The target is a bacterial coenzyme Q-binding protein COQ10 START domain-containing protein.

Target sequence: MPYVETSIIIKAESEKVYSLACNMEKYPDYMRDVESVTVIERKDRETITDWETSVDGTPIYWKEIDYFDDKNLTITYKLIEGDLDKFEGQWKFRTVPEGTEVTLGVDFDFGIPVLEELIGPTLLVKVRENSMMMLEGMKKEIEEGLSGE

Starting binder: MSKEEKLLKELSKELDKIIEEEKSKGNYKSSDEDLSKHQTPETVDKYVDSLEKKHPSSAFKSIVKKIRSLYDEGLFDILFVVVLRVSLLLKRQ

Folding the sequences together gives this model.
């Protein structure tokens, strides 16, 4: 089963980085391939969200449940329904000397065996690239915002 | 016209637009991975044969022709976009 893990260091306090990451409906403002995130339901420490992203111009839609662990600075997410059979993982926020190490883990499965044989390795690369785009967008948003915006 | 035929005709029009747009961008940037390692005659044939068995309509033949043409032209990045779009549309049904 495909799994992708990416990380980046953001020069900011971990609670601030985590707080930005929890505000998922703002992701389209600074993450290029995230077209929309809509909060459908909000409960204590969890949300249900509708997502539209793109992979090389192809829209991908899903609904997910998100769990927020403020104590451990961890976001766990899991697909409820949508264009994939599986899409789940975690955001982890760890204090390091340079700031915050943000790690995004993605476990995914499109559930189409003949497609996976044809383009599966490329899909894995694209998911890694999209994950890194999200992390780089977050880094830029936070680090440029801290400089006076 | 059946629901499937309408879907496939609309998809075929969309694919023409996508292919034209991607070709107009010129030099195609592939990922760091060699796409021809996995987009091979065998995997393309398996993909197309699987779809043709499930969708024998004439509208689907047009889509298959586009897929084979992209492979024959070595346009692997465009082929990736096209087969992903086709597969997701059919899965949503």
């Amino acid at each position: 089963m495909p799994y992708v893990e990416t990380s980046i260091i953001i020069k900011a306090e971990s609670e601030k980085v985590y707080s930005l990451a929890c505000n998922m409906e703002k992701y389209p403002d600074y993450m290029r391939d995230v077209e929309s995130v809509t909060v459908i339901e909000r409960k204590d420490r969890e949300t249900i969200t509708d997502w539209e992203t793109s992979v090389d111009g192809t829209p991908i839609y899903w609904k997910e449940i998100d769990y927020f662990d403020d104590k451990n600075l961890t976001i766990t997410y899991k697909l409820i329904e949508g264009d994939l059979d599986k899409f789940e993982g975690q955001w982890k926020f760890r204090t390091v000397p340079e700031g915050t190490e943000v790690t995004l883990g993605v476990d995914f499965d499109f559930g189409i065996p003949v497609l996976e044989e044809l383009i599966g390795p490329t899909l894995l690369v694209k998911v890694r690239e999209n994950s890194m785009m999200m992390l780089e967008g977050m880094k830029k948003e936070i680090e440029e915002g801290l400089s006076g915006e | 016209m059946s629901k499937e035929e309408k879907l496939l005709k609309e998809l075929s029009k969309e694919l023409d637009k996508i292919i034209e747009e991607e070709k107009s961008k010129g030099n195609y940037k592939s990922s760091d991975e060699d796409l021809s390692k996995h987009q091979t005659p065998e995997t393309v044939d398996k993909y197309v044969d699987s779809l043709e068995k499930k969708h024998p309509s004439s509208a689907f033949k047009s889509i298959v022709k586009k897929i084979r043409s992209l492979y024959d032209e070595g346009l692997f990045d465009i082929l990736f976009v096209v087969v992903l779009r086709v597969s997701l549309l059919l899965k949503r049904q």

Every structure and binding effect described here is computed, not measured.

Q: With isoleucine in place of the binder's Thr43, arginine in place of Phe80, histidine in place of Val83 and isoleucine in place of Leu84, how well does this mutant bind?

A: Probably far less well than the starting design, our first incumbent. No reliable pose emerges. In the incumbent, Phe80 and Val83, on the fourth helix, cover a largely nonpolar target patch including Leu115, Ile119 and Leu123. Polar replacements plausibly suit it badly, though no single substitution can be blamed.

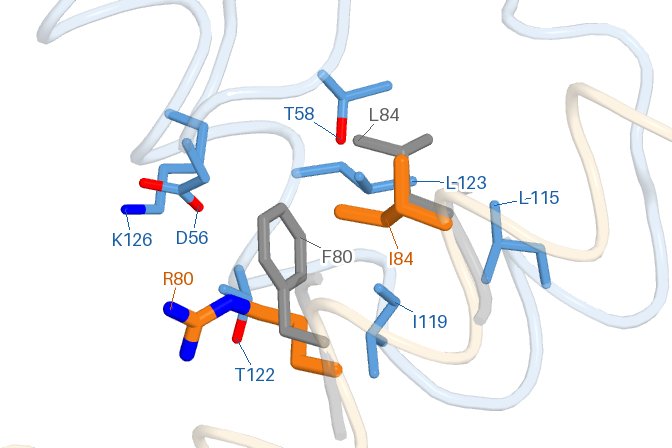
Arginine in place of Phe80 and isoleucine in place of Leu84 near target Thr58, Ile119 and Leu123, with old side chains gray, new ones orange and target residues blue. Dashes in these pictures mark polar contacts in a single prediction; the discussion ignores those that don't recur across predictions.

Q: Do aspartate in place of Thr43, tryptophan in place of Ser50, glutamine in place of Arg85 and leucine in place of Ser87 weaken or strengthen the grip?

A: They are predicted to weaken it greatly. Asp43, on the second helix, gives up threonine's contacts with target Glu117 and Leu118, perhaps through charge repulsion. Gln85 lacks arginine's hydrogen bonds to target Gly57 and Thr58. Trp50 and Leu87 find new partners, but the binder shifts and its loop leaves the target.

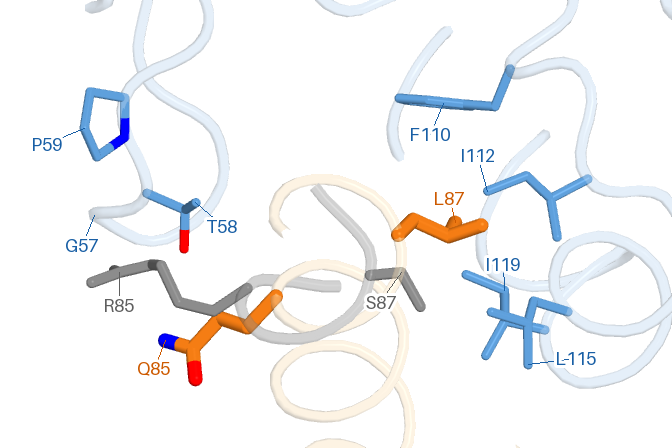
Leucine in place of Ser87 and glutamine in place of Arg85, with target Thr58, Phe110 and Leu115.

Q: Any binding penalty from methionine in place of Gln39?

A: None; the prediction is a bonus. Both side chains reach from the binder's loop to target Leu118, so the gain may come from laying a flexible, nonpolar chain against leucine where a polar amide was. This mutant becomes the incumbent.

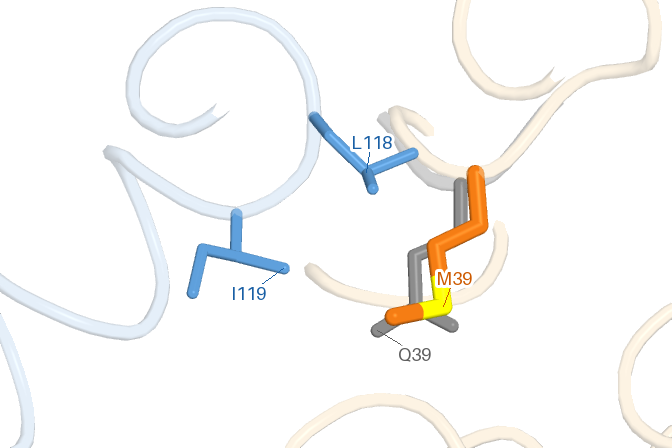
Methionine in place of Gln39, beside target Leu118 and Ile119.

Q: Should we prioritize glutamate in place of Ser87?

A: No, predicted binding falls sharply. Serine, on the fourth helix, rests against target Leu115. Glutamate also reaches target Ile112, but the binder's Tyr47 and Val83 lose Leu115. A longer, charged side chain probably disrupts this greasy cluster.

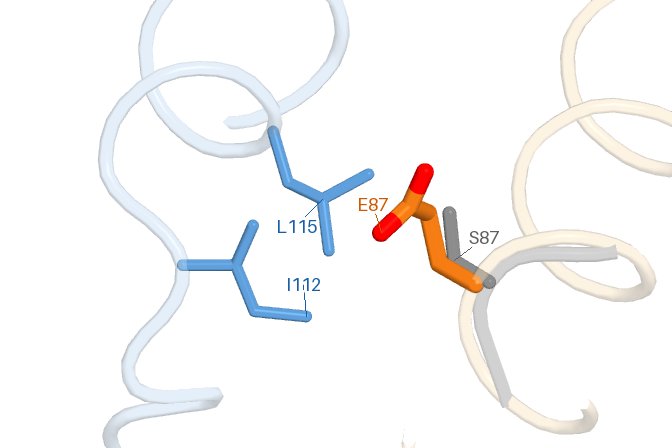
Glutamate in place of Ser87, beside target Ile112 and Leu115.

Q: If the mutant with leucine in place of Tyr47 were made, would it lose grip?

A: Yes, its grip is expected to loosen greatly. From the second helix, tyrosine spans target Val114, Leu115 and Leu118, whereas leucine keeps only Leu118. Being nonpolar is apparently not enough; the position seems to need a ring's reach and breadth.

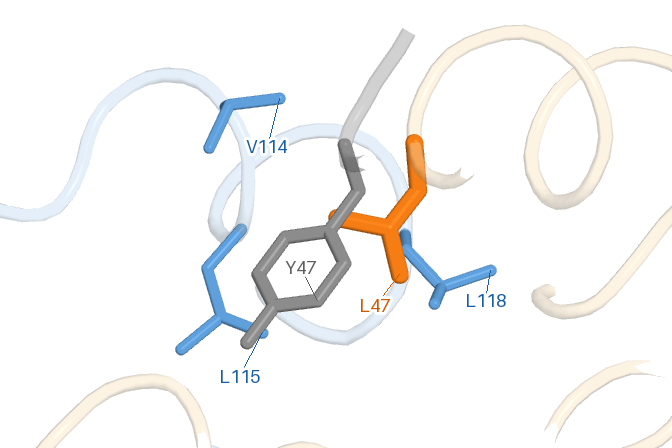
Leucine in place of Tyr47, with target Val114, Leu115 and Leu118.

Q: With isoleucine in place of Met39, how well does the binder bind?

A: Probably less well than the incumbent. Isoleucine trades target Leu118 for Ile119, and new contacts elsewhere in the binder's loop do not compensate. Its shorter, branched shape may fit less easily than methionine's pliable chain.

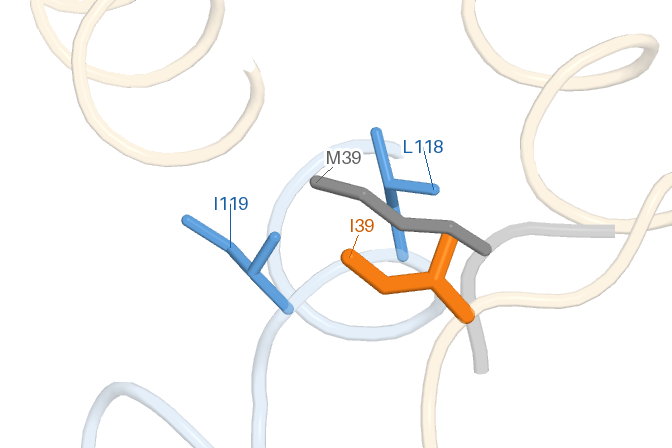
Isoleucine in place of Met39, beside target Leu118 and Ile119.

Q: Does glutamate in place of Asp32 weaken or strengthen the grip?

A: Neither; the modelled grip is essentially unchanged. This loop aspartate only grazes target Thr122, and glutamate keeps the charge without finding a lasting partner, so little seems to be at stake. The incumbent stays.

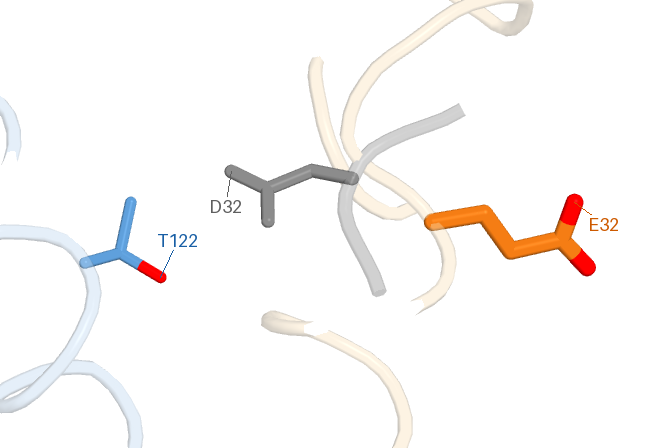
Glutamate in place of Asp32, near target Thr122.

Q: Any penalty from phenylalanine in place of His38, methionine in place of Tyr47, aspartate in place of Phe80 and asparagine in place of Lys91?

A: Yes, a heavy predicted penalty. Phe80 touches target Val55, Ile119, Thr122, Leu123 and Lys126, while the small, charged aspartate retains only Ile119. Met47 misses target Leu115, and Asn91 cannot keep lysine's salt bridge to target Asp85. Phe38 still meets target Pro121. Any of these losses could contribute.

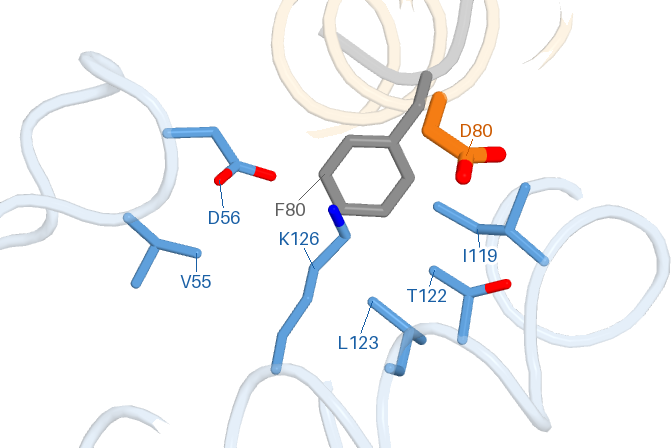
Aspartate in place of Phe80, with target Val55, Ile119, Thr122, Leu123 and Lys126.

Q: Should we prioritize glycine in place of Asp34, tyrosine in place of Val81, methionine in place of Leu84 and lysine in place of Arg92?

A: No, computed binding falls. Gly34 remains peripheral, Tyr81 meets target Gly57, and Met84 exchanges target Val55 for Phe110, Ile119 and Leu123. Lys92 preserves the salt bridge to target Asp83 but loses arginine's hydrogen bond to the target's Pro59 backbone and its contact with Tyr61. The binder's Arg85 also loses its backbone hydrogen bond, so the added packing may come at the expense of polar anchors.

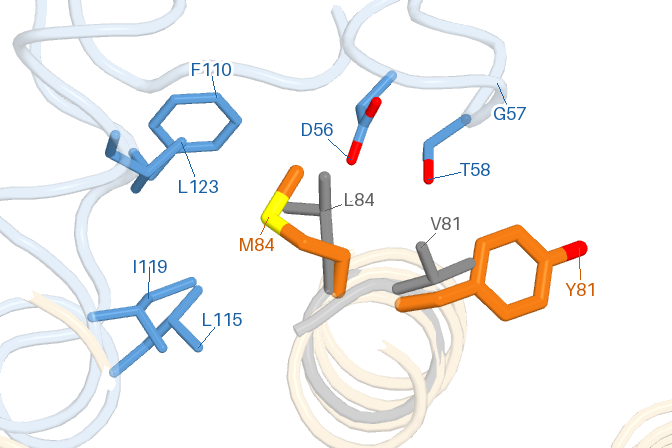
Methionine in place of Leu84 and tyrosine in place of Val81, with target Gly57, Thr58, Phe110 and Leu123.

Q: Would a mutant with glutamate in place of Leu35, histidine in place of Tyr47, leucine in place of Phe80 and lysine in place of Arg85 lose grip?

A: Yes, a great deal, by prediction. His47 hydrogen-bonds to target Glu117 but abandons Val114 and Leu115, and Leu80 holds only target Leu123 and Lys126. Glu35 and Lys85 make little or no contact, and the pose moves. Shrinking both large aromatic residues is a plausible, unproven cause.

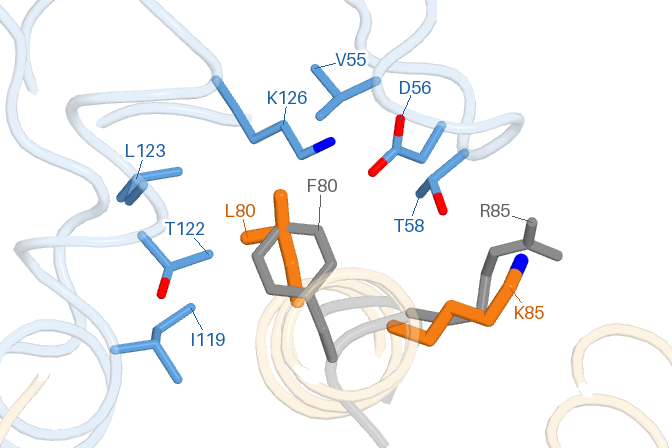
Leucine in place of Phe80 and lysine in place of Arg85, with target Thr58, Leu123 and Lys126.

Q: With tyrosine in place of Arg85, how well does the binder bind?

A: Probably about as well as before. Tyrosine drops the hydrogen bond to the target's Gly57 backbone but still lies against Thr58, and the binder's Leu84 regains target Leu123. That bond appears dispensable, or is offset by packing. The incumbent keeps arginine.

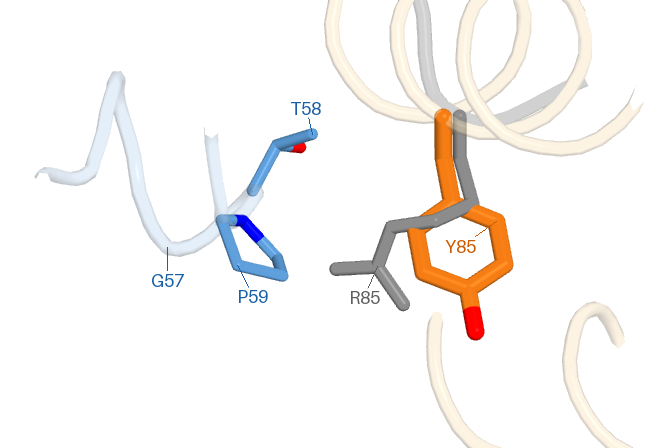
Tyrosine in place of Arg85, beside target Gly57, Thr58 and Pro59.

Q: Does tyrosine in place of Leu35 weaken or strengthen the grip?

A: Neither, according to the prediction. Both side chains touch only target Thr122, so extra bulk at this loop position seems to buy nothing. The incumbent is unchanged.

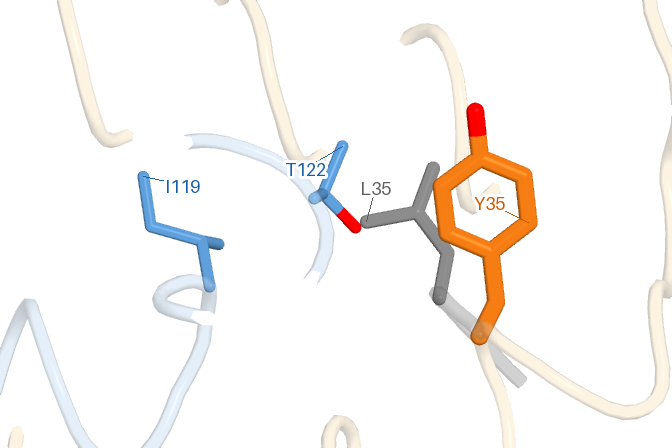
Tyrosine in place of Leu35, near target Ile119 and Thr122.

Q: Any penalty from glutamate in place of Leu35, aspartate in place of Ser50, methionine in place of Phe60 and glutamine in place of Glu73?

A: None; predicted binding improves. Glu35 only brushes target Thr122, Asp50 keeps serine's contact with target Val114, and Met60 and Gln73, on the third helix, stay off the interface. The binder's Met39 now also reaches target Ile119, but the contacts do not clearly explain the gain. All four substitutions pass into the new incumbent, with none singled out for credit.

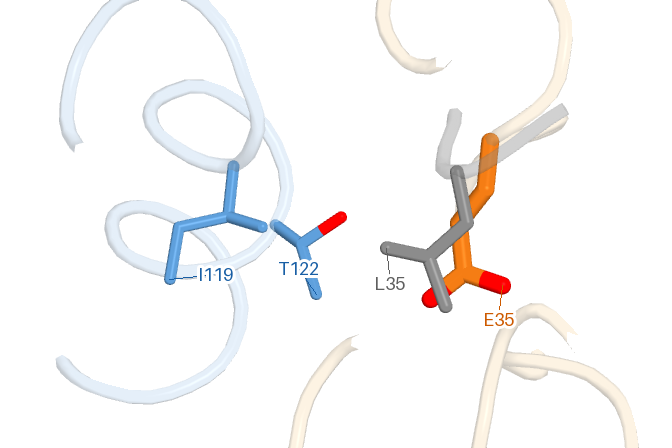
Glutamate in place of Leu35, near target Ile119 and Thr122.

Q: Should we prioritize tyrosine in place of Met39, glutamate in place of Lys46, methionine in place of Leu84 and isoleucine in place of Arg92?

A: No, binding is expected to fall. Tyr39 keeps methionine's partners, and Met84 moves from target Val55 and Thr58 toward Phe110, Ile119 and Leu123. Two salt bridges vanish, which may matter more: Glu46 now faces target Glu117 with a like charge, and Ile92 cannot pair with target Asp83.

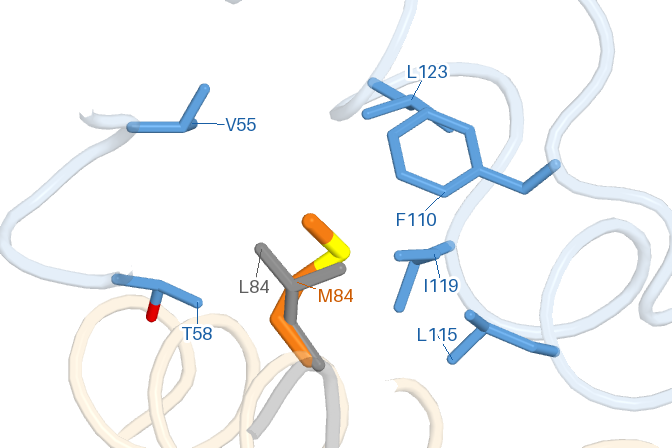
Methionine in place of Leu84, with target Val55, Thr58, Phe110, Ile119 and Leu123.

Q: Would the mutant with phenylalanine in place of Tyr47 lose grip?

A: No, its predicted grip stays about the same. Phenylalanine covers target Val114, Leu115 and Leu118 just as tyrosine does, suggesting that the ring does the work and the hydroxyl adds little. The incumbent retains tyrosine.

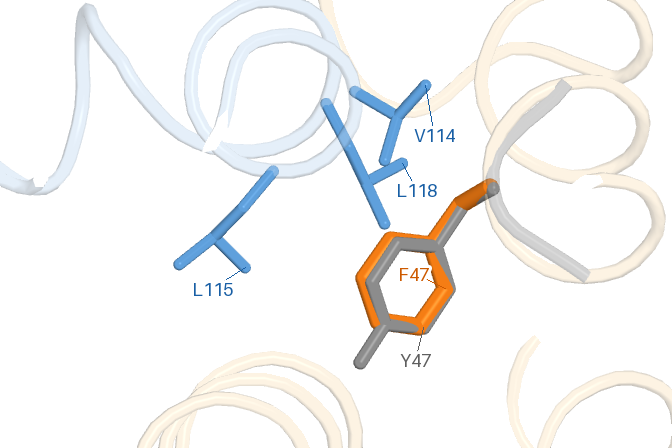
Phenylalanine in place of Tyr47, with target Val114, Leu115 and Leu118.

Q: With glycine in place of Glu33, aspartate in place of Thr43, phenylalanine in place of Val83 and threonine in place of Arg92, how well does the binder bind?

A: Probably far less well. Position 33 has no steady contact either way, but Asp43 and Thr92 lose their predecessors' partners. Phe83 touches the same target Leu115, Leu118 and Ile119 as valine, though its bulk may help displace the binder. The pose shifts, and the binder's His38 and Met39 come away.

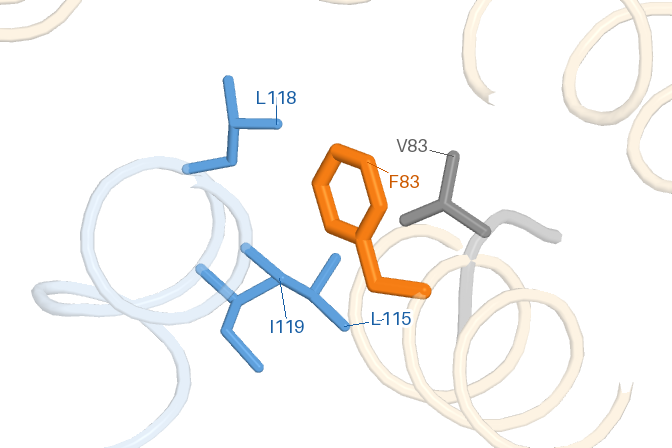
Phenylalanine in place of Val83, with target Leu115, Leu118 and Ile119.

Q: Do tryptophan in place of Tyr47, leucine in place of Ser87, glutamine in place of Leu88 and glutamine in place of Arg92 weaken or strengthen the grip?

A: They weaken the modelled grip severely. Trp47 keeps tyrosine's partners. Leu87 reaches target Phe110, while Gln88 leaves it to hydrogen-bond with target Pro59 and Asp83. Gln92 forfeits the salt bridge, and the binder's Val83 and Arg85 lose contacts. The new hydrogen bonds apparently cannot repay those losses.

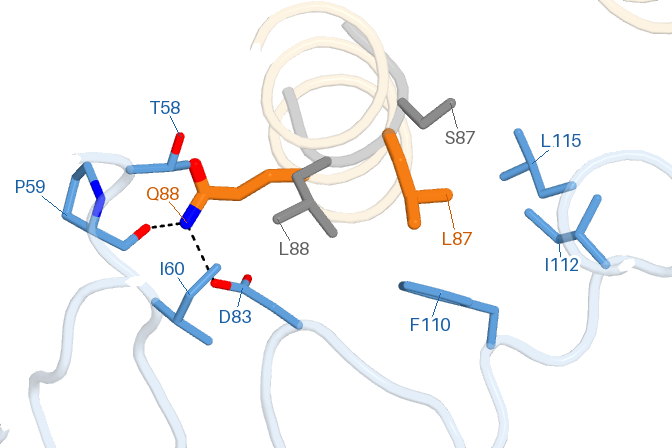
Glutamine in place of Leu88 and leucine in place of Ser87, with target Pro59, Asp83, Phe110 and Leu115.

The best design overall carries Met39 together with Glu35, Asp50, Met60 and Gln73. It has a confidently modelled interface and is predicted to bind better than the start.

Final binder: MSKEEKLLKELSKELDKIIEEEKSKGNYKSSDEDESKHMTPETVDKYVDDLEKKHPSSAMKSIVKKIRSLYDQGLFDILFVVVLRVSLLLKRQ

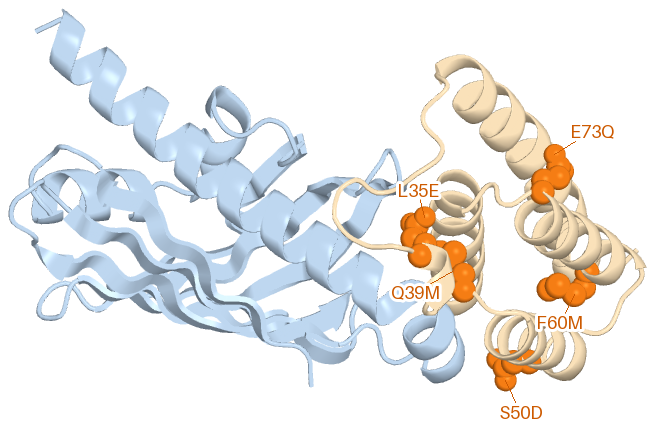
The whole final complex, with the target pale blue, the binder pale orange and side chains that differ from the start as orange spheres.

The predictions favor a binder that covers the target's nonpolar helical surface from Val114 to Leu123. Single substitutions give the firmest lessons: tyrosine or phenylalanine at binder position 47 rather than leucine, methionine at 39 rather than glutamine or isoleucine, and small, neutral serine at 87 rather than glutamate. Binder positions 32, 35 and 85 tolerate the single changes tried.

The combined mutants suggest, less certainly, keeping the binder's Phe80, Val83, Leu84 and Leu88 as a nonpolar core. Around it, the predictions favor positive charges: binder Lys46 facing target Glu117, Lys91 facing Asp85, and Arg92 facing Asp83. They disfavor acidic residues at binder positions 43 and 46, charged or smaller side chains at 80, and added contacts that displace those already in place.